# Reshaping a minibinder for a bacterial transcriptional repressor

Target, a bacterial transcriptional repressor: MIKDKGRSILTESGLKITPQRIAIMEALLTIKDHSTAEFIKEYVTKNNPNLATGTIYNILEAFCQKGIIKKVKTEKDIMRYDVETKSHNHLYCDECDYIKNYFDEELDRLLKDYFSKKNLSNFSIKEINLQIVGNYSPHKNN

Starting binder, 66 residues: MLKKYDLKKMSIEELKKLVKKLAKKYPDDYKIYVSMAKKRGYSSLEEFLRKHPDDISNDFYYYFED

Folding the sequences together gives this model.
Amino acid sequence: MIKDKGRSILTESGLKITPQRIAIMEALLTIKDHSTAEFIKEYVTKNNPNLATGTIYNILEAFCQKGIIKKVKTEKDIMRYDVETKSHNHLYCDECDYIKNYFDEELDRLLKDYFSKKNLSNFSIKEINLQIVGNYSPHKNN
Amino acid sequence: MLKKYDLKKMSIEELKKLVKKLAKKYPDDYKIYVSMAKKRGYSSLEEFLRKHPDDISNDFYYYFED
């Protein structure tokens, strides 16, 4: 399932399919957390020991440019990668730097209703993304 | 894995020919690499490839297997 999903995503993107790109896509789909490039590197090099660090970063950049993944930056200024590209909110733990996707259709409707009544004067809203800051108990990245 | 191209040993003129081949055969990948080069301050994809052959070669080799 993950192998088939990863190959389908790459085929639809128009990018050349390579073993390295498949390996990184499968890692992104398997981990599902907002992973750093360093964690992705550690994960993929277990079975791909000759995969150069620069190649990993270039593949992640290519995936971002094609809209296959999104970059997410936290206040700790560490870049993390998210395979969920639909507009959505995040829960962020500011003690352990953990990010979780938060989907809430009721909240989305509330935000749309709120702004439907506003006159923003020459401003068009494309999307609204909340980062909801708090703490997990227990922490996720300890 | 058999490598037919060694980016480290290619002249700028050889790299220009390779870039033309990439643009013709894989235009989406070409556009992405051009964008990467520009973001990193390089004036051309050829210059970027010349400066970073080890970082790219693992993946770049697959574009030109005939």

The target site includes basic K16, R21 and K66, acidic E61, polar Q20, T55, N58 and Q65, and nonpolar L15, P19 and A62. The binder meets it mainly through helix 2 (D28, D29, I32, S35, M36, K39, R40) and helix 4 (D55, N58, D59, Y62, Y63). Both chains have an N58.

All structures and binding effects here are computed, not measured, and may be mistaken. Each variant is compared with the baseline, the best design so far. Swaps always name binder residues.

## 1. D28E, D55E, N58D

Q: D28 pairs with target K66, D55 meets target G54 and T55, and binder N58 hydrogen-bonds to target Q20 and A52. What do D28E, D55E and N58D do?

A: Predicted binding is about the same, so the baseline stays. E28 keeps the salt bridge and reaches target G14, perhaps offsetting looser contacts at binder positions 55 and 58.

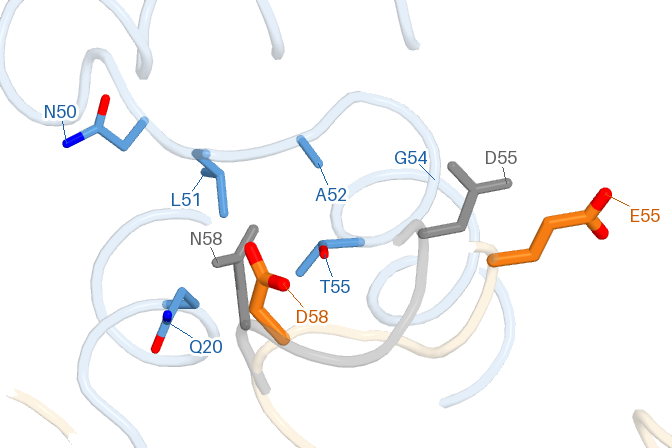
N58D and D55E near target Q20, A52 and T55, with old side chains gray, new ones orange and target residues blue. Throughout, dashed lines are the polar contacts of just the one model drawn; the text counts only contacts that most of the models share.

## 2. K39T, I56G, N58T

Q: K39 pairs with target E61, I56 grazes target T55 and N58, and binder N58 rests on target T55. How do K39T, I56G and N58T fare?

A: They are predicted to be harmless, but are not kept. The binder's placement is uncertain, so contacts cannot explain this.

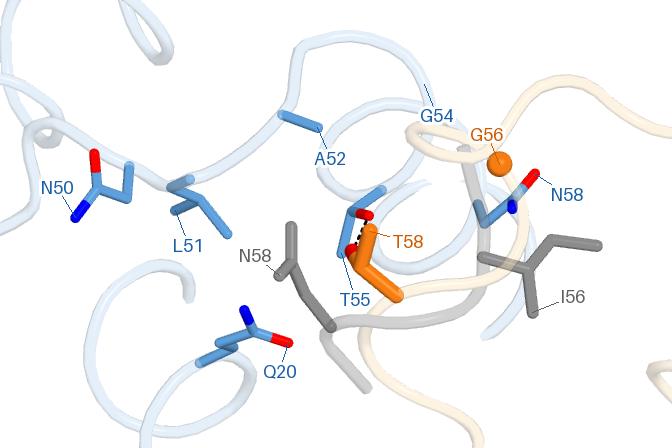
N58T and I56G near target Q20, T55 and N58.

## 3. Y26R, I56L, Y63Q

Q: Loop residue Y26 and helix 4's Y63 lie against target K16, Y63 hydrogen-bonds to target R21, and I56 skims the surface. What follows from Y26R, I56L and Y63Q?

A: Predicted binding is weaker. No reliable pose emerges, but arginine near target K16 may bring repulsion.

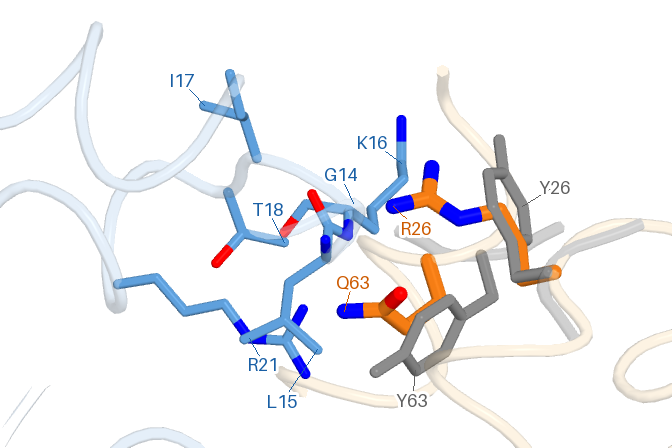
Y63Q and Y26R near target K16 and R21.

## 4. K31N, V34K, K39E

Q: On helix 2, K31 and V34 lack lasting target contacts, while K39 pairs with target E61. Do K31N, V34K and K39E matter?

A: Hardly, by the model, and the baseline stands. E39 faces a like charge and binder S35 loses its bond to target Q65, suggesting that both original interactions are dispensable.

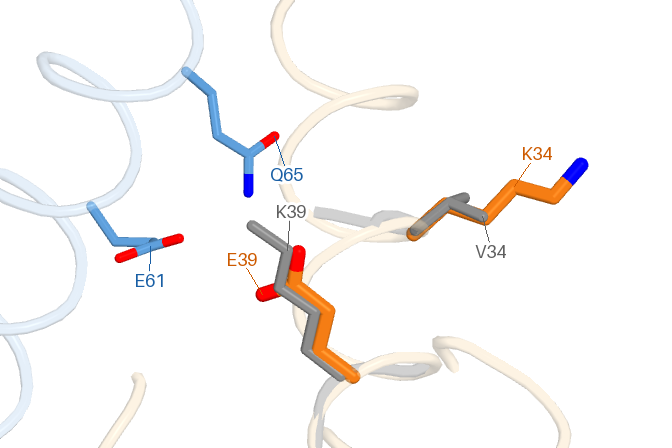
K39E and V34K with target E61 and Q65.

## 5. Y26W, M36N, D59E

Q: Y26 touches target K16, M36 covers target N58, E61 and A62, and D59 bonds to target T18 and R21. What about Y26W, M36N and D59E?

A: Predicted binding holds level, and nothing is carried forward. The geometry is too uncertain to say why.

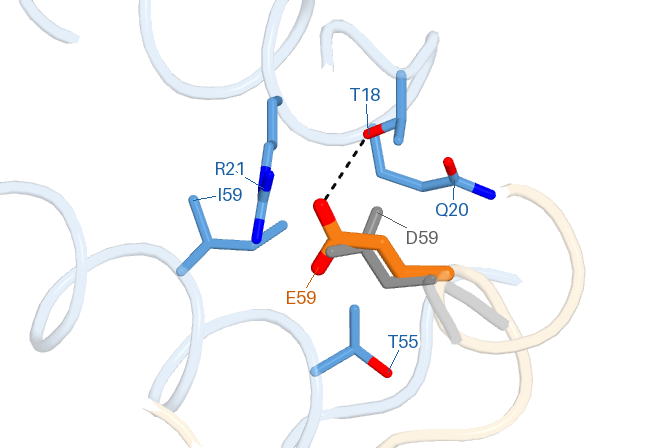
D59E near target T18 and R21.

## 6. S43K, N58Q, D59E

Q: Loop residue S43 has no steady partner, binder N58 bonds to target Q20 and A52, and D59 pairs with target R21. What do S43K, N58Q and D59E bring?

A: A predicted gain, making this the baseline. Q58 adds hydrogen bonds to target T55 and the target N50 backbone, while E59 retains the salt bridge. Longer polar side chains may reach better, though no swap is isolated.

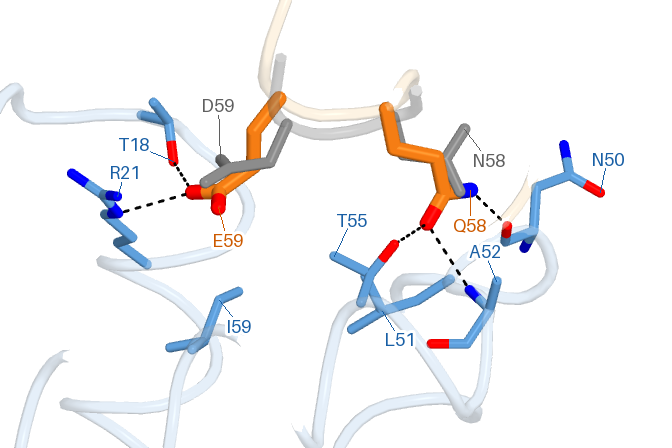
N58Q and D59E near target R21, N50 and T55.

## 7. Y26E, D29Y, S35H

Q: Y26 and D29 hydrogen-bond to target K16, D29 also pairs with target R21, and S35 bonds to target Q65. How do Y26E, D29Y and S35H compare?

A: Predicted binding is far weaker. The binder cannot be placed reliably, but losing D29's negative charge is a plausible cause.

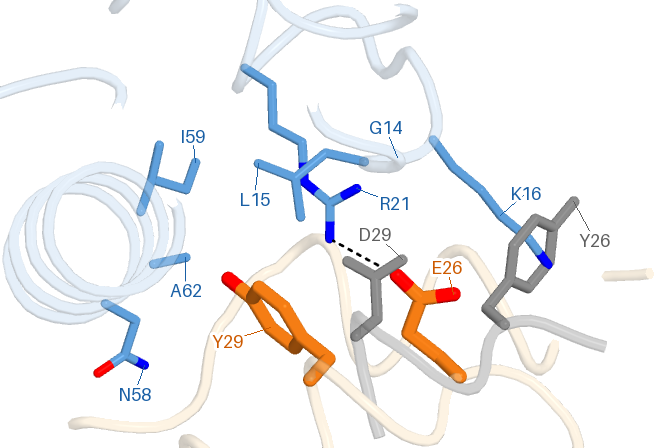
D29Y and Y26E near target L15, K16 and R21.

## 8. I32M, D55I, Y63R

Q: I32 sits against target A62, Q65 and K66, D55 against target G54 and T55, and Y63 against target K16 and R21. What happens with I32M, D55I and Y63R?

A: The predicted loss is large, with no dependable pose. R63 may be repelled by the basic target residues nearby.

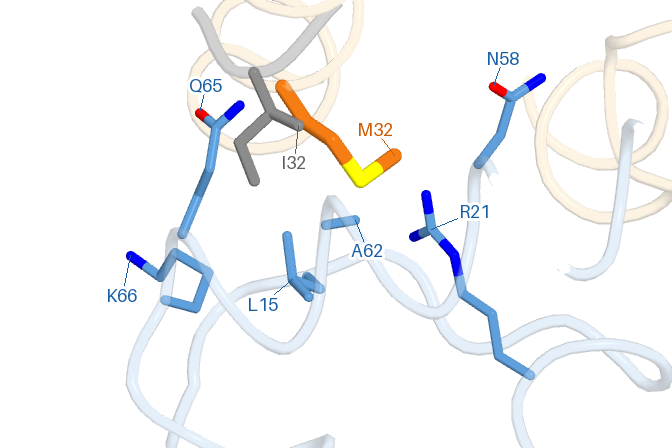
I32M near target A62, Q65 and K66.

## 9. M1Q, L49F, Y63M

Q: Terminal M1 and helix 3's L49 make no steady target contact, while Y63 meets target K16 and R21. What comes of M1Q, L49F and Y63M?

A: Predicted binding is stronger, and all three enter the baseline. M63 still lies against target K16, although hydrogen bonds to target R21 and T18 disappear. Binder Y62 now reaches target Q20. These mixed shifts do not clearly explain the gain.

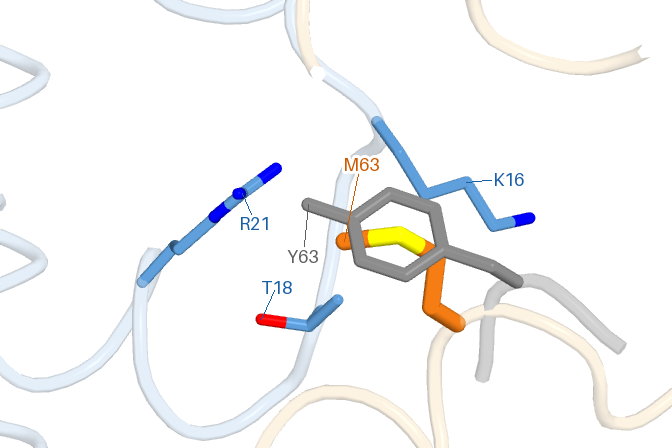
Y63M near target K16, T18 and R21.

## 10. D29W

Q: D29 touches target L15, hydrogen-bonds to the target K16 backbone and forms a salt bridge with target R21. What does D29W do alone?

A: The variant is far less likely to bind, by the model. Its pose is unresolved, but this spot probably needs a small acid: tryptophan adds bulk and cannot pair with arginine's charge as aspartate does.

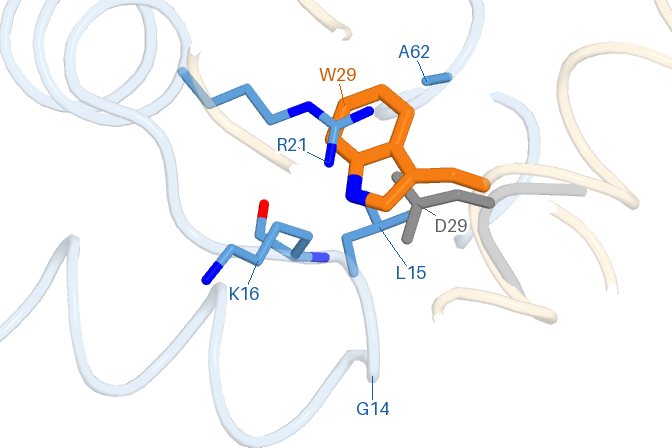
D29W near target L15, K16 and R21.

## 11. I56F

Q: I56, on helix 4, only brushes target N58. What does I56F change?

A: It is predicted to be helpful and joins the baseline. The ring rests against target N58, binder Y33 gains a hydrogen bond to target R21, and binder Q58 bonds to target Q20 through its side chain. The larger residue may subtly reseat the interface.

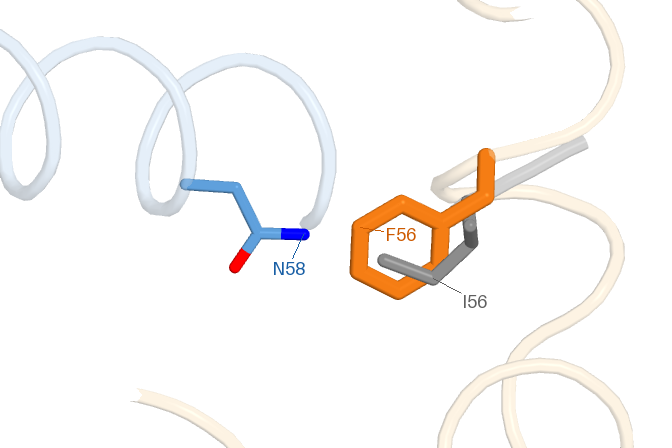
I56F beside target N58.

## 12. D28Y, Y62T, M63R

Q: D28 pairs with target K66, Y62 covers target T18, P19 and Q20, and M63 touches target K16. How do D28Y, Y62T and M63R fare?

A: Predicted binding is much weaker, and the placement is doubtful. A lost salt bridge, a missing ring and added positive charge could each contribute.

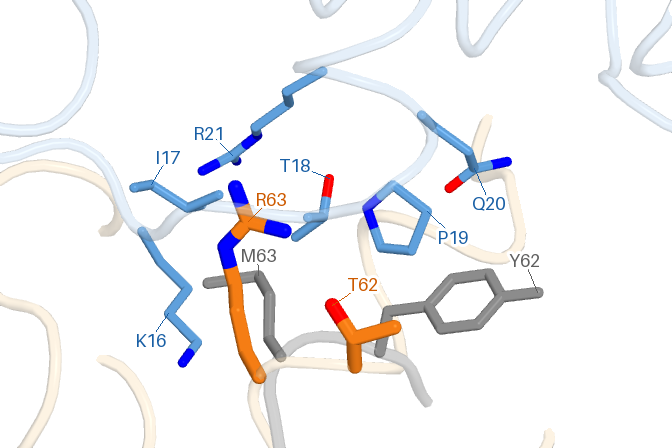
Y62T and M63R near target K16, P19 and R21.

## 13. D54L, D55I, F56N

Q: On helix 4, D54 grazes target A52 and T55, D55 meets target G54 and T55, and F56 leans on target N58. What results from D54L, D55I and F56N?

A: A large predicted loss. L54 engages target G54 and N58, but I55 and N56 make only glancing contact, and binder Y33 and R40 lose hydrogen bonds. The helix may have shifted unfavorably.

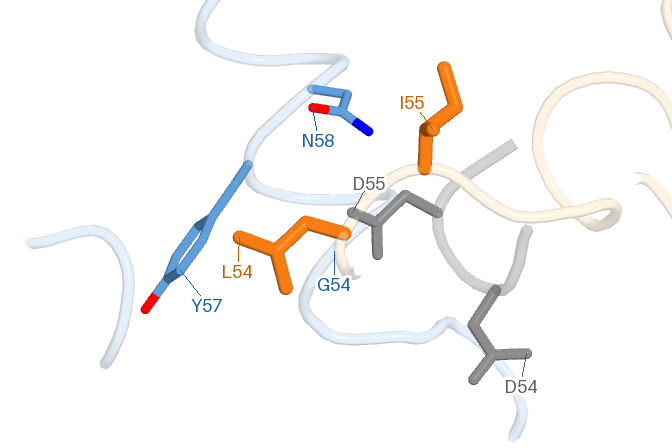
D54L and D55I near target G54, Y57 and N58.

## 14. E13K, F56L, F60L

Q: E13 on helix 1 and F60 on helix 4 lack steady target partners, while F56 contacts target N58. What do E13K, F56L and F60L yield?

A: Predicted binding is stronger, giving a new baseline. L56 scarcely reaches target N58, but binder E59 gains hydrogen bonds to target T55 and N58, and binder M63's backbone bonds to target K16. Helix seating may therefore matter more than the ring at position 56.

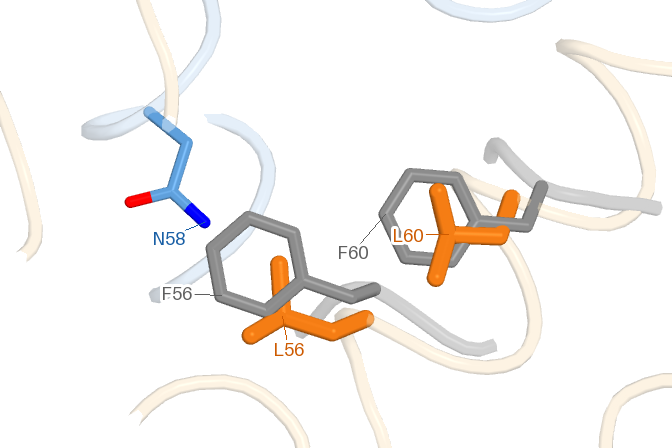
F56L and F60L with target N58.

## 15. D28Y, D29A, Y62T

Q: D28 and D29 pair with target K66 and R21 respectively, and Y62 lies over target P19. What about D28Y, D29A and Y62T?

A: Together they are predicted to be very harmful. No trustworthy pose results, but the loss fits a need for aspartate at binder position 29.

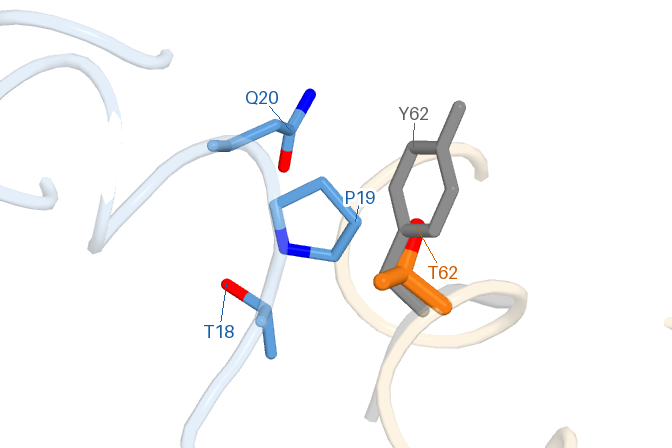
Y62T near target T18, P19 and Q20.

## 16. Q58E, E59D, M63Y

Q: Q58 hydrogen-bonds to target Q20, E59 to target T55 and N58, and M63's backbone to target K16. How do Q58E, E59D and M63Y compare?

A: Predicted binding drops sharply. Those bonds vanish, although Y63 bonds to target R21. Aspartate may now be too short, and glutamate lacks glutamine's hydrogen-bond donor.

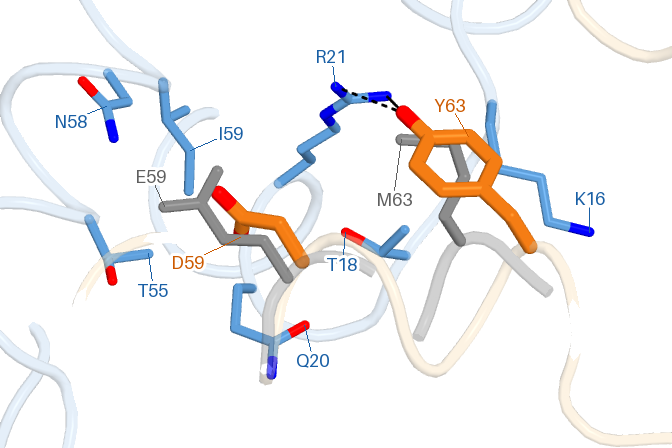
E59D and M63Y near target K16, R21, T55 and N58.

## 17. S35F

Q: S35 hydrogen-bonds to target Q65. What is the effect of S35F?

A: The model makes binding far less likely. F35 presses against target Q65, binder K39 nears the like-charged target K71, and binder E59, M63 and E65 lose hydrogen bonds. Since variant 4 tolerates losing serine's bond, bulk is the likelier problem.

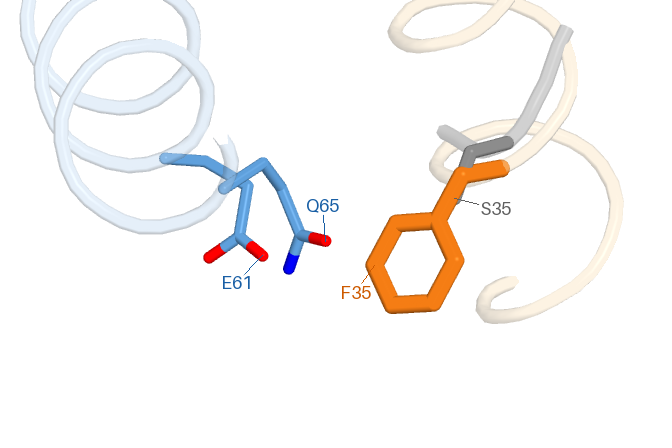
S35F near target E61 and Q65.

## What the target wants

The best design is variant 14, which also carries the swaps from variants 6, 9 and 11. Its predicted binding is far stronger than the starting binder's, with a confidently modelled interface.

Final binder: QLKKYDLKKMSIKELKKLVKKLAKKYPDDYKIYVSMAKKRGYKSLEEFFRKHPDDLSQELYYMFED

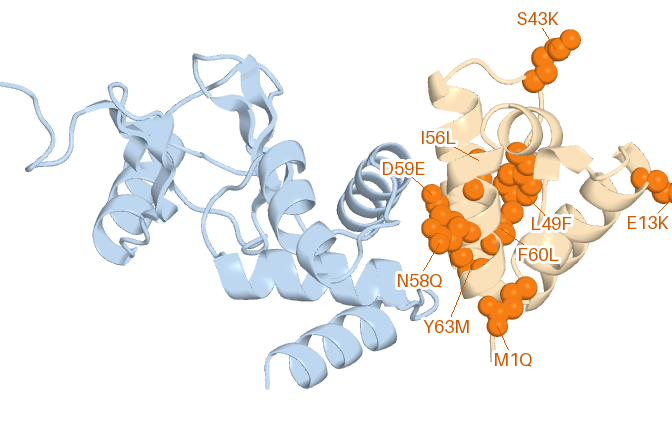
The final complex, with the target pale blue, the binder pale orange and changed side chains as orange spheres.

On binder helix 2, the predictions favor aspartate at 29, facing target K16 and R21, and a small residue at 35, beside target Q65. Single swaps support both. The final design also keeps an acid at 28 for target K66, nonpolar I32 and M36 over target A62, and R40 bonding to target N58 and E61.

On helix 4, mostly from combined swaps, they favor an acid at 55, leucine or phenylalanine at 56, glutamine at 58 for target Q20, glutamate at 59 for target T55 and N58, tyrosine at 62 over target P19, and methionine at 63 beside target K16.

They argue against bulky rings at binder positions 29 and 35 and, less certainly, against tyrosine at 28, isoleucine at 55, threonine at 62 and arginine at 63.